A binder for this site on ScpB, a subunit of the bacterial SMC-Scp complex, has to solve a problem of mixed chemistry. The surface offers leucines, isoleucines and phenylalanines, but lysines, arginines and a glutamate lie among them, so covering the nonpolar patches also means accommodating charge. All structures here are models, and every effect on binding is a computed estimate that no experiment has tested.

The target: MKREEYLYAIESILFVSVKPVSIDKIASIIGLDKRSILELLSELENNLKETGINLAFEKNKVRMIPNAKYRRFFEKFIKKKKITLSKNLIEVIGLILKKKRTKDEIDKIRGVNSARVINELLKLGYIEKEFFEGKIYYKVTDKFIETLPEDIRENLESKLFKL

The starting binder, a 70-residue miniprotein with four helices: SKRLVKMLQLMDDKELILMLQLYQFFKFERNGYLTEEQEKDKKEVIKELKKREKKMPKEMRIKLKKMYKN

Computed backbone of the complex, before any changes:
Amino acid sequence: MKREEYLYAIESILFVSVKPVSIDKIASIIGLDKRSILELLSELENNLKETGINLAFEKNKVRMIPNAKYRRFFEKFIKKKKITLSKNLIEVIGLILKKKRTKDEIDKIRGVNSARVINELLKLGYIEKEFFEGKIYYKVTDKFIETLPEDIRENLESKLFKL
Amino acid sequence: SKRLVKMLQLMDDKELILMLQLYQFFKFERNGYLTEEQEKDKKEVIKELKKREKKMPKEMRIKLKKMYKN
């Protein structure tokens, strides 16, 4: 591999990472010694110096951070929580996004027990219980809906998609 | 998987469209990447929607084609 390709690989790792990444882990994944990774990180840091993205180092870890020079522009976005859901969580959300459903209905459509997924979604505050006509239904919370982009929210309310 | 395919067949058109949009949203939140498993599942949603396209209005078919690209 060319040196530049190692640099781009490291950049990609840092770009997708939600937490600081161990330099030792980067070395293991890339297949280079730690000294070589540190040299590549120093070069990447220099390349990013005048951009909107910088590197932050803490002990044996590194991550991308926004350039503090532009804090007034991105500060409002810092408070917004990013959502990453596993396959099973996406399935349940997809089934109840349009309308509330009981656990039995969810399990029947999914073909598997949903208790663990439902409990995880409850814990995250993305769904909530609703008692209706003697049954427990699950529906998405306003908290979760507020995290969705405008086009999804519009489709939930659109007459074109209402059946 | 066969389980997922059966699940998708039981969902109505609006639910499938919303599920496709959820995958697109999560791709955006992950800086343009879904996991390999999520891409595979998204493909299955698209397959089911394509089977249903002939019963959909022309406007919806055009919108879906655009959504399939993302």
């Amino acid at each position: 591999m060319k040196r530049e390709e190692y640099l781009y690989a490291i950049e990609s790792i840092l770009f997708v990472s939600v937490k600081p990444v161990s330099i030792d882990k980067i070395a293991s994944i890339i297949g280079l010694d730690k000294r070589s990774i540190l040299e590549l990180l120093s070069e990447l840091e220099n390349n990013l110096k005048e951009t909107g993205i910088n590197l932050a180092f803490e002990k044996n870890k590194v991550r991308m951070i926004p350039n503090a020079k532009y804090r007034r522009f991105f500060e409002k976005f810092i408070k917004k929580k990013k959502i990453t859901l596993s396959k099973n969580l996406i399935e349940v959300i997809g089934l109840i996004l349009k309308k509330k459903r009981t656990k039995d209905e969810i399990d029947k459509i999914r073909g598997v027990n949903s208790a663990r997924v439902i409990n995880e979604l409850l814990k995250l505050g993305y769904i909530e219980k609703e008692f209706f006509e003697g049954k427990i239904y699950y529906k998405v919370t306003d908290k979760f809906i507020e995290t969705l982009p405008e086009d999804i929210r519009e489709n939930l309310e659109s007459k074109l998609f209402k059946l | 998987s066969k389980r997922l395919v059966k699940m998708l067949q039981l969902m109505d058109d609006k639910e499938l469209i919303l599920m496709l949009q959820l995958y697109q949203f999560f791709k955006f939140e992950r800086n343009g990447y879904l996991t390999e498993e999520q891409e595979k599942d998204k493909k299955e949603v698209i397959k089911e929607l394509k089977k249903r396209e002939k019963k959909m209005p022309k406007e919806m078919r055009i919108k879906l084609k655009k959504m399939y690209k993302n």

Each step mutates the incumbent, the best binder so far, and is judged against it.

Under the first mutations, L22F/Y33F, predicted affinity goes down. In helix 2, L22 rests against the target's L97, whereas phenylalanine meets I90, F144 and L148 instead. Loop position 33 loses its contact with target V16, and binder M19 leaves target E91. The larger ring at 22 may fit poorly, though either mutation could be responsible. The starting design stays.

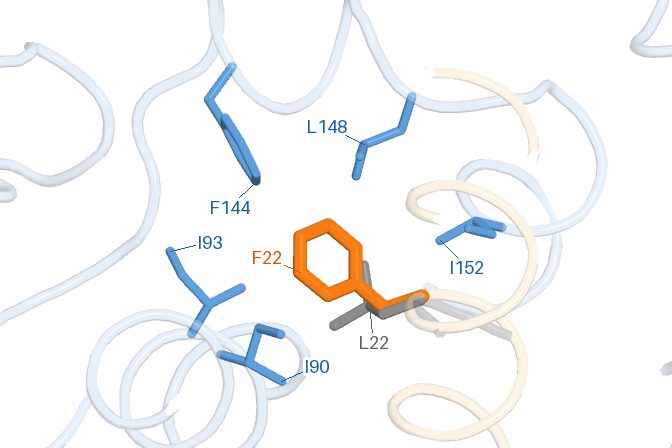
L22F near target I90, F144 and L148, with the old side chain gray, the new one orange and target residues blue. In every panel, a dashed line is a polar contact in that particular model; the text goes by what most predictions agree on, which may be fewer bonds.

Next comes F28W/N31F/K63L, whose predicted effect is favorable. Loop residue 31 trades the target's F15 for its R63 and P66. In helix 4, leucine settles against target F161, which the lysine only grazed, while position 28 makes no lasting contact either way. Added nonpolar contact plausibly helps, but the credit cannot be divided. This becomes the incumbent.

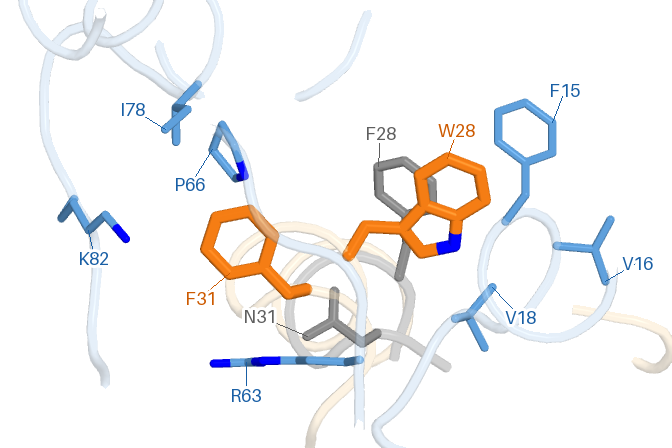
N31F and F28W, with target F15, V16, R63 and P66.

Were the binder to take on K14F/I17T/D41E, the predicted result would be a loss of binding. In helix 2, phenylalanine cannot reproduce K14's hydrogen bond to the backbone of target L160, and the smaller threonine loses target F161. In helix 3, E41 gives up the salt bridge to target K87 and sits near the like-charged E91. Any of these could outweigh the new bridge from binder E37 to K87.

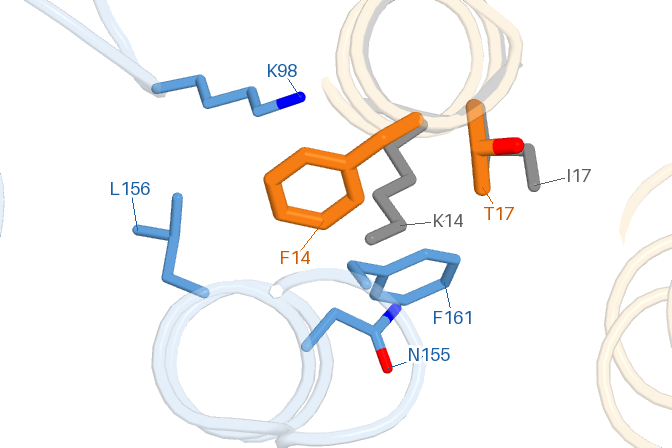
K14F and I17T beside target K98, N155, L156 and F161.

Under D12N/E15K/R30M, modeled affinity falls sharply, and the binder can no longer be placed reliably. D12 and E15 had formed salt bridges with the target's K98 and R101, while R30 only brushed T84. Neutralizing one acid and reversing the other probably spoils the match to this positive patch.

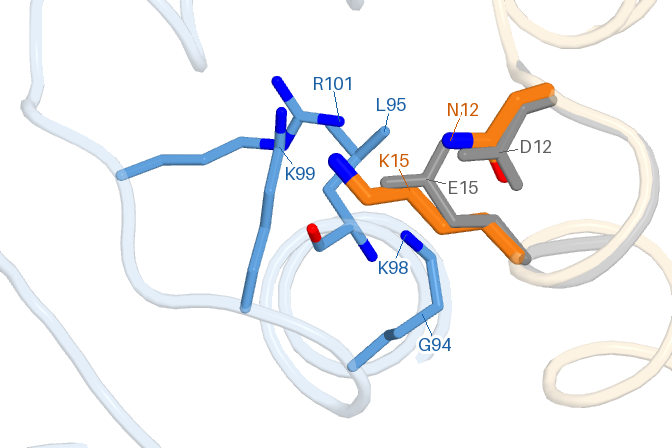
E15K and D12N, laid onto the earlier pose near target K98 and R101.

The next step, F26A, is predicted to favor binding. This helix 2 phenylalanine lay against the target's L85 and I90, which alanine hardly reaches. However, binder L22 now gains I90 and binder F25 gains L85. Removing the ring seems to let its neighbors fit better, so a residue in contact is not necessarily helping. F26A joins the incumbent.

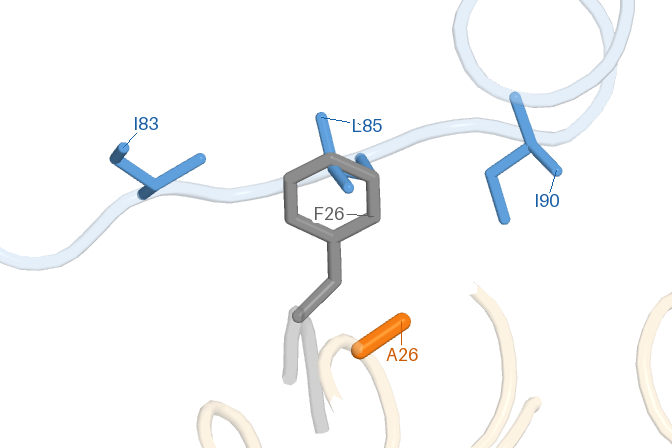
F26A beside target I83, L85 and I90.

With R3E/F25L, we would expect a large loss of binding. From helix 1, R3 forms a salt bridge with target E91, lies against R110 and V112, and hydrogen-bonds to the R110 backbone. Glutamate keeps only glancing contact. In helix 2, L25 retains target L85 and P149 but loses L148. Both losses may contribute.

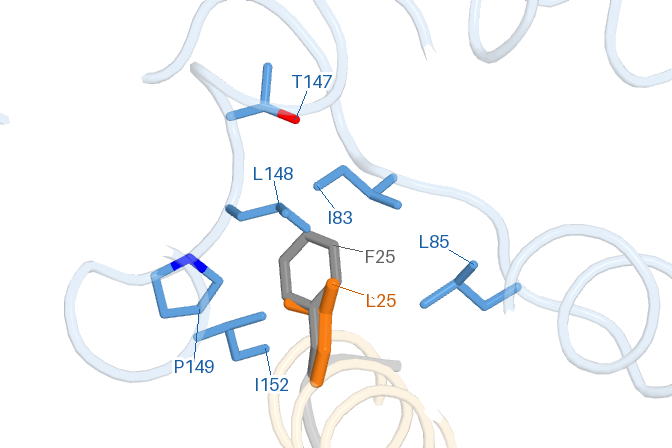
F25L among target L85, L148 and P149.

Under R3N/F31M/E37V, predicted affinity goes down. M31 covers target F15 and V16, as F31 does in the current incumbent, and V37 still meets target K87. The conspicuous change is at position 3, where the short, neutral asparagine loses the salt bridge and backbone hydrogen bond. Arginine's reach and charge appear useful despite the target's nearby positive residues.

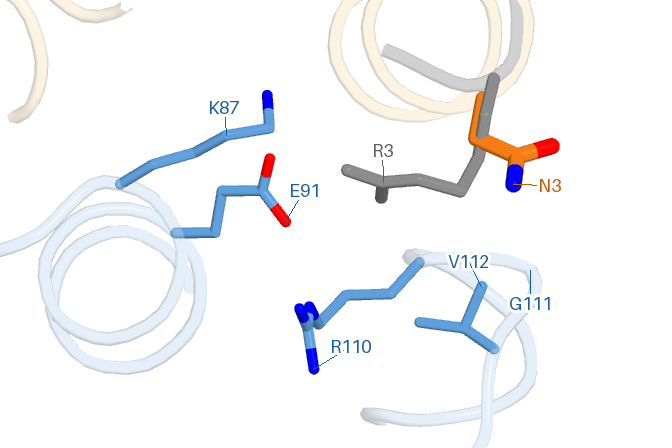
R3N near target E91, R110 and V112.

For E29D/E37K, the computed effect is unfavorable. E29, in helix 2, hydrogen-bonds to the backbone of target I83, and aspartate, one methylene shorter, does not. Position 37 loses contact with target K87, perhaps because the two lysines repel. Binder K14 also drops a backbone hydrogen bond to target L163.

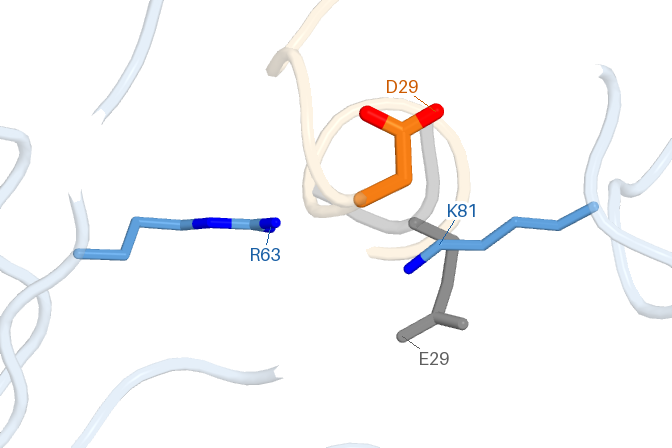
E29D, with target R63 and K81.

Were the binder to adopt L10V/F25L, the prediction would be much weaker binding. Valine in helix 1 no longer reaches target I109, L25 loses the patch formed by target L85, L148 and P149, and the binder shifts position. Both side chains remain hydrophobic, which suggests that size matters as well.

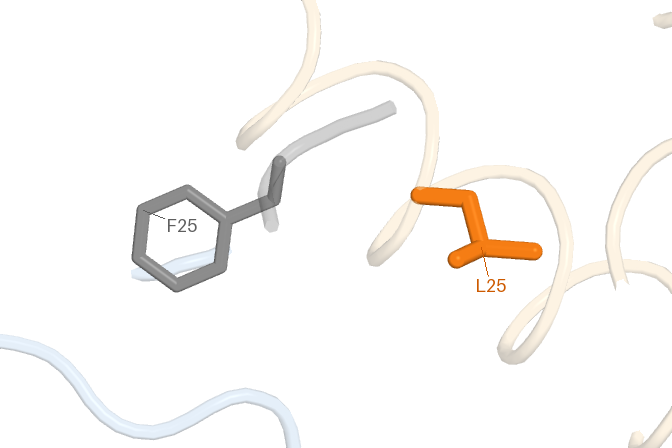
F25L, with no target residue close enough to be drawn.

Under L18E/L22H, predicted affinity drops steeply, and no dependable complex emerges. In the incumbent, these helix 2 leucines together cover the target's I90, I93, L97, L156 and F161. Burying a carboxylate and a polar ring there would probably cost hydration with little in return.

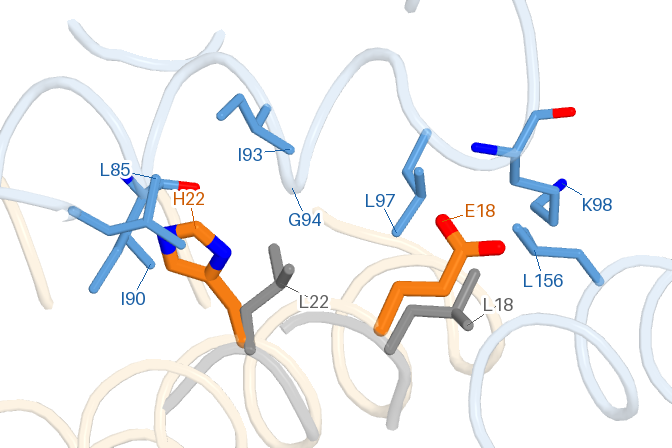
L22H and L18E, laid onto the earlier pose by target I90, I93, L97 and L156.

The step M7F/K14Q/E29D has a strongly unfavorable predicted effect. F7, in helix 1, keeps methionine's target partners, E91, L95, I109 and R110. Q14 retains the hydrogen bond to the backbone of target L160 but loses L163, and D29 again lacks the bond to target I83. The polar losses are plausible causes, although unchanged partners do not prove that F7 fits.

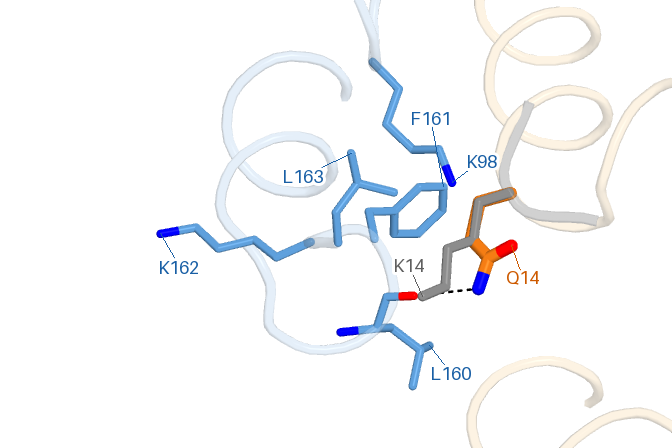
K14Q beside target K98, L160, F161 and L163.

Introducing M19H/Y23F/R30K would, by prediction, weaken binding greatly. In helix 2, H19 still meets target I90 and E91, and F23 still meets I90. K30 merely skims target T84, and binder E59 loses target L160. These contacts do little to explain so large a drop; histidine may suit the surface less well than flexible methionine.

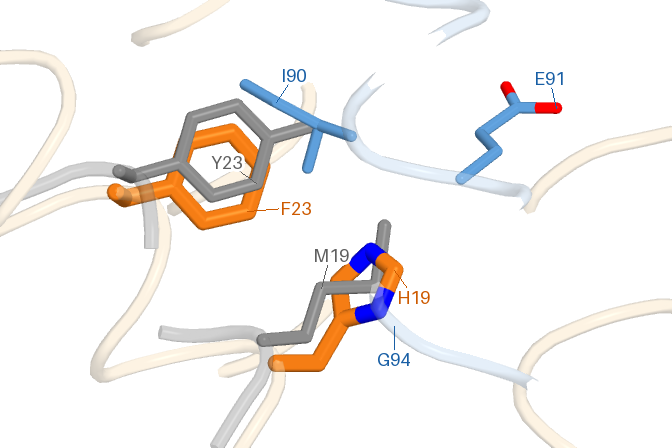
M19H and Y23F against target I90, E91 and G94.

Under R30N/D41A, predicted affinity goes up. D41 had a salt bridge to target K87 but also lay near the negative E91. Alanine keeps contact with K87 without that conflict, while N30 only grazes target K82. Binder K14 gains a hydrogen bond to the backbone of target K162, and binder M19 reaches target G94. Relief of repulsion is a reasonable inference, though neither mutation is tested alone. Both enter the incumbent.

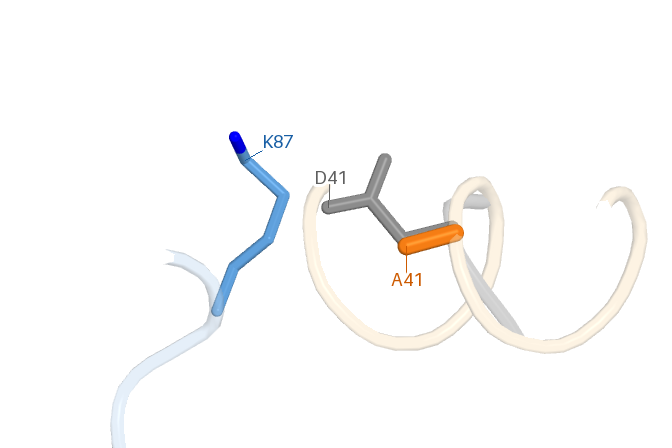
D41A beside target K87.

For Y23F/F31N, the predicted effect is about neutral. F23 keeps target I90 without the hydroxyl, and N31 largely lets go of target F15 and V16. Unless the two changes offset each other, neither that hydroxyl nor the ring at 31 contributes much. The incumbent stands.

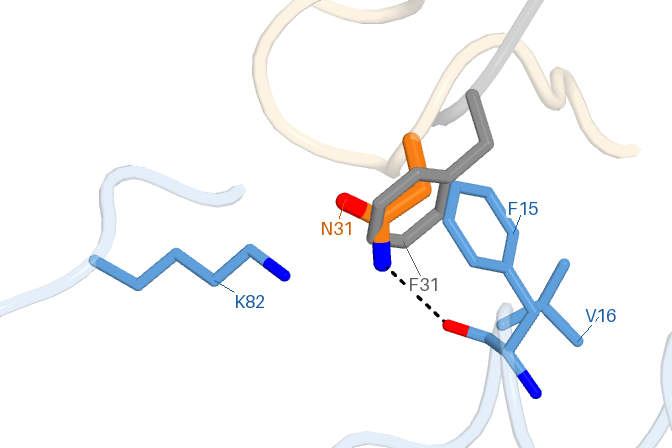
F31N near target F15, V16 and K82.

Were the binder to carry L22F/Y23F/F25L, we would expect a severe loss of binding, and the model finds no trustworthy arrangement. L22 had covered target I90, I93 and L97, and F25 had covered I83, L85, L148 and P149. Since Y23F has just appeared tolerable, suspicion falls on exchanging the leucine and the ring.

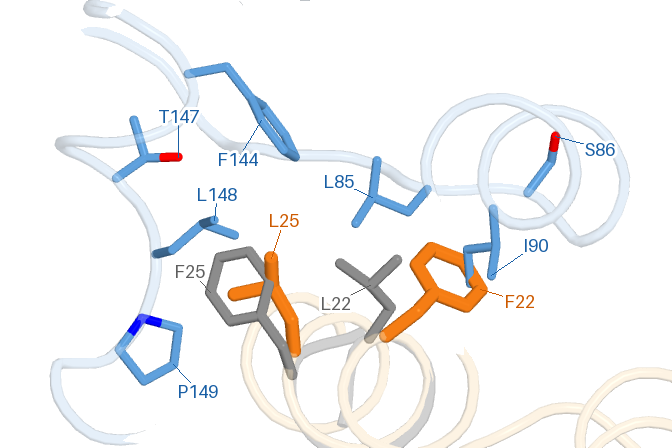
L22F and F25L, laid onto the earlier pose near target L85, I90, L148 and P149.

Under L63M, predicted affinity holds roughly steady. Methionine lies against target F161 just as leucine does, so this helix 4 position seems to accept either nonpolar chain. The incumbent keeps leucine.

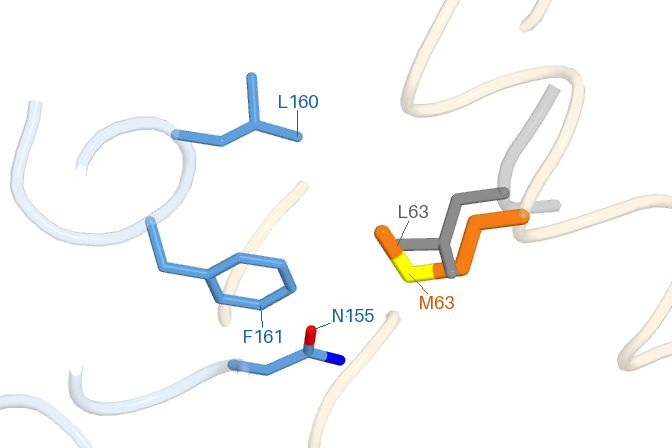
L63M near target L160 and F161.

With E15D, the computed effect is close to neutral. Glutamate touches target K98 and forms a salt bridge with R101, while aspartate forms bridges with both. Charge appears to matter more than length here, and the incumbent is retained.

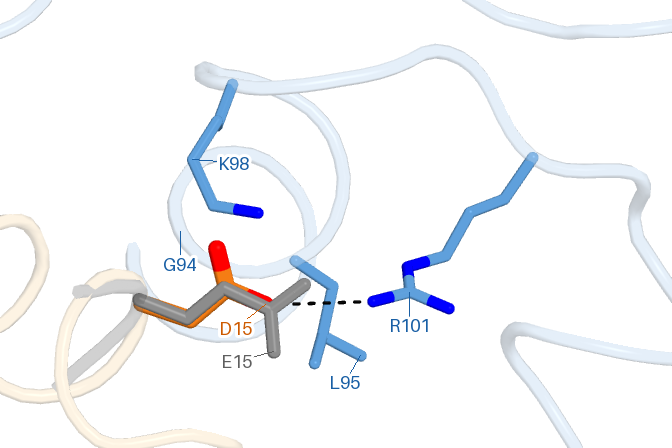
E15D beside target K98 and R101.

The best design overall therefore carries F26A/F28W/R30N/N31F/D41A/K63L. It is predicted to bind far better than the start, with a confidently modeled interface.

Its sequence: SKRLVKMLQLMDDKELILMLQLYQFAKWENFGYLTEEQEKAKKEVIKELKKREKKMPKEMRILLKKMYKN

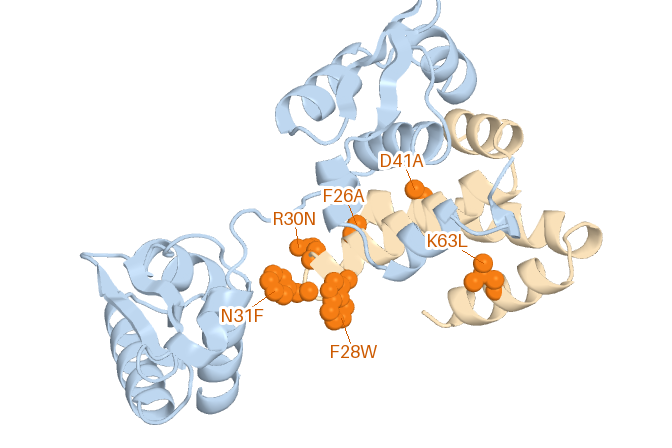
The final complex, target pale blue and binder pale orange, with side chains that differ from the start as orange spheres.

For this target, the predictions favor a nonpolar core on binder helix 2. L18 and L22 cover the target's I90, I93, L97 and L156, and aromatic F25 covers L85, L148 and P149. Beside them, a small alanine at 26 does better than a ring. At the flanks, the models favor keeping binder M7 and L10 against target I109, and I17 with leucine or methionine at 63 against target F161.

Around that core, they favor binder R3 for target E91 and the R110 backbone, K14 for the backbone near target L160, and acids at 12 and 15 for target K98 and R101. Alanine at 41 appears preferable to an acid near target E91, while binder position 31 looks permissive.

They argue against polar residues in the core, a ring at 22, smaller side chains at 10 or 25, a shortened E29, and lysine at 15 or 37 facing the target's positive charges. Most of these preferences come from combined mutations, so each is less certain than the outcome of its step.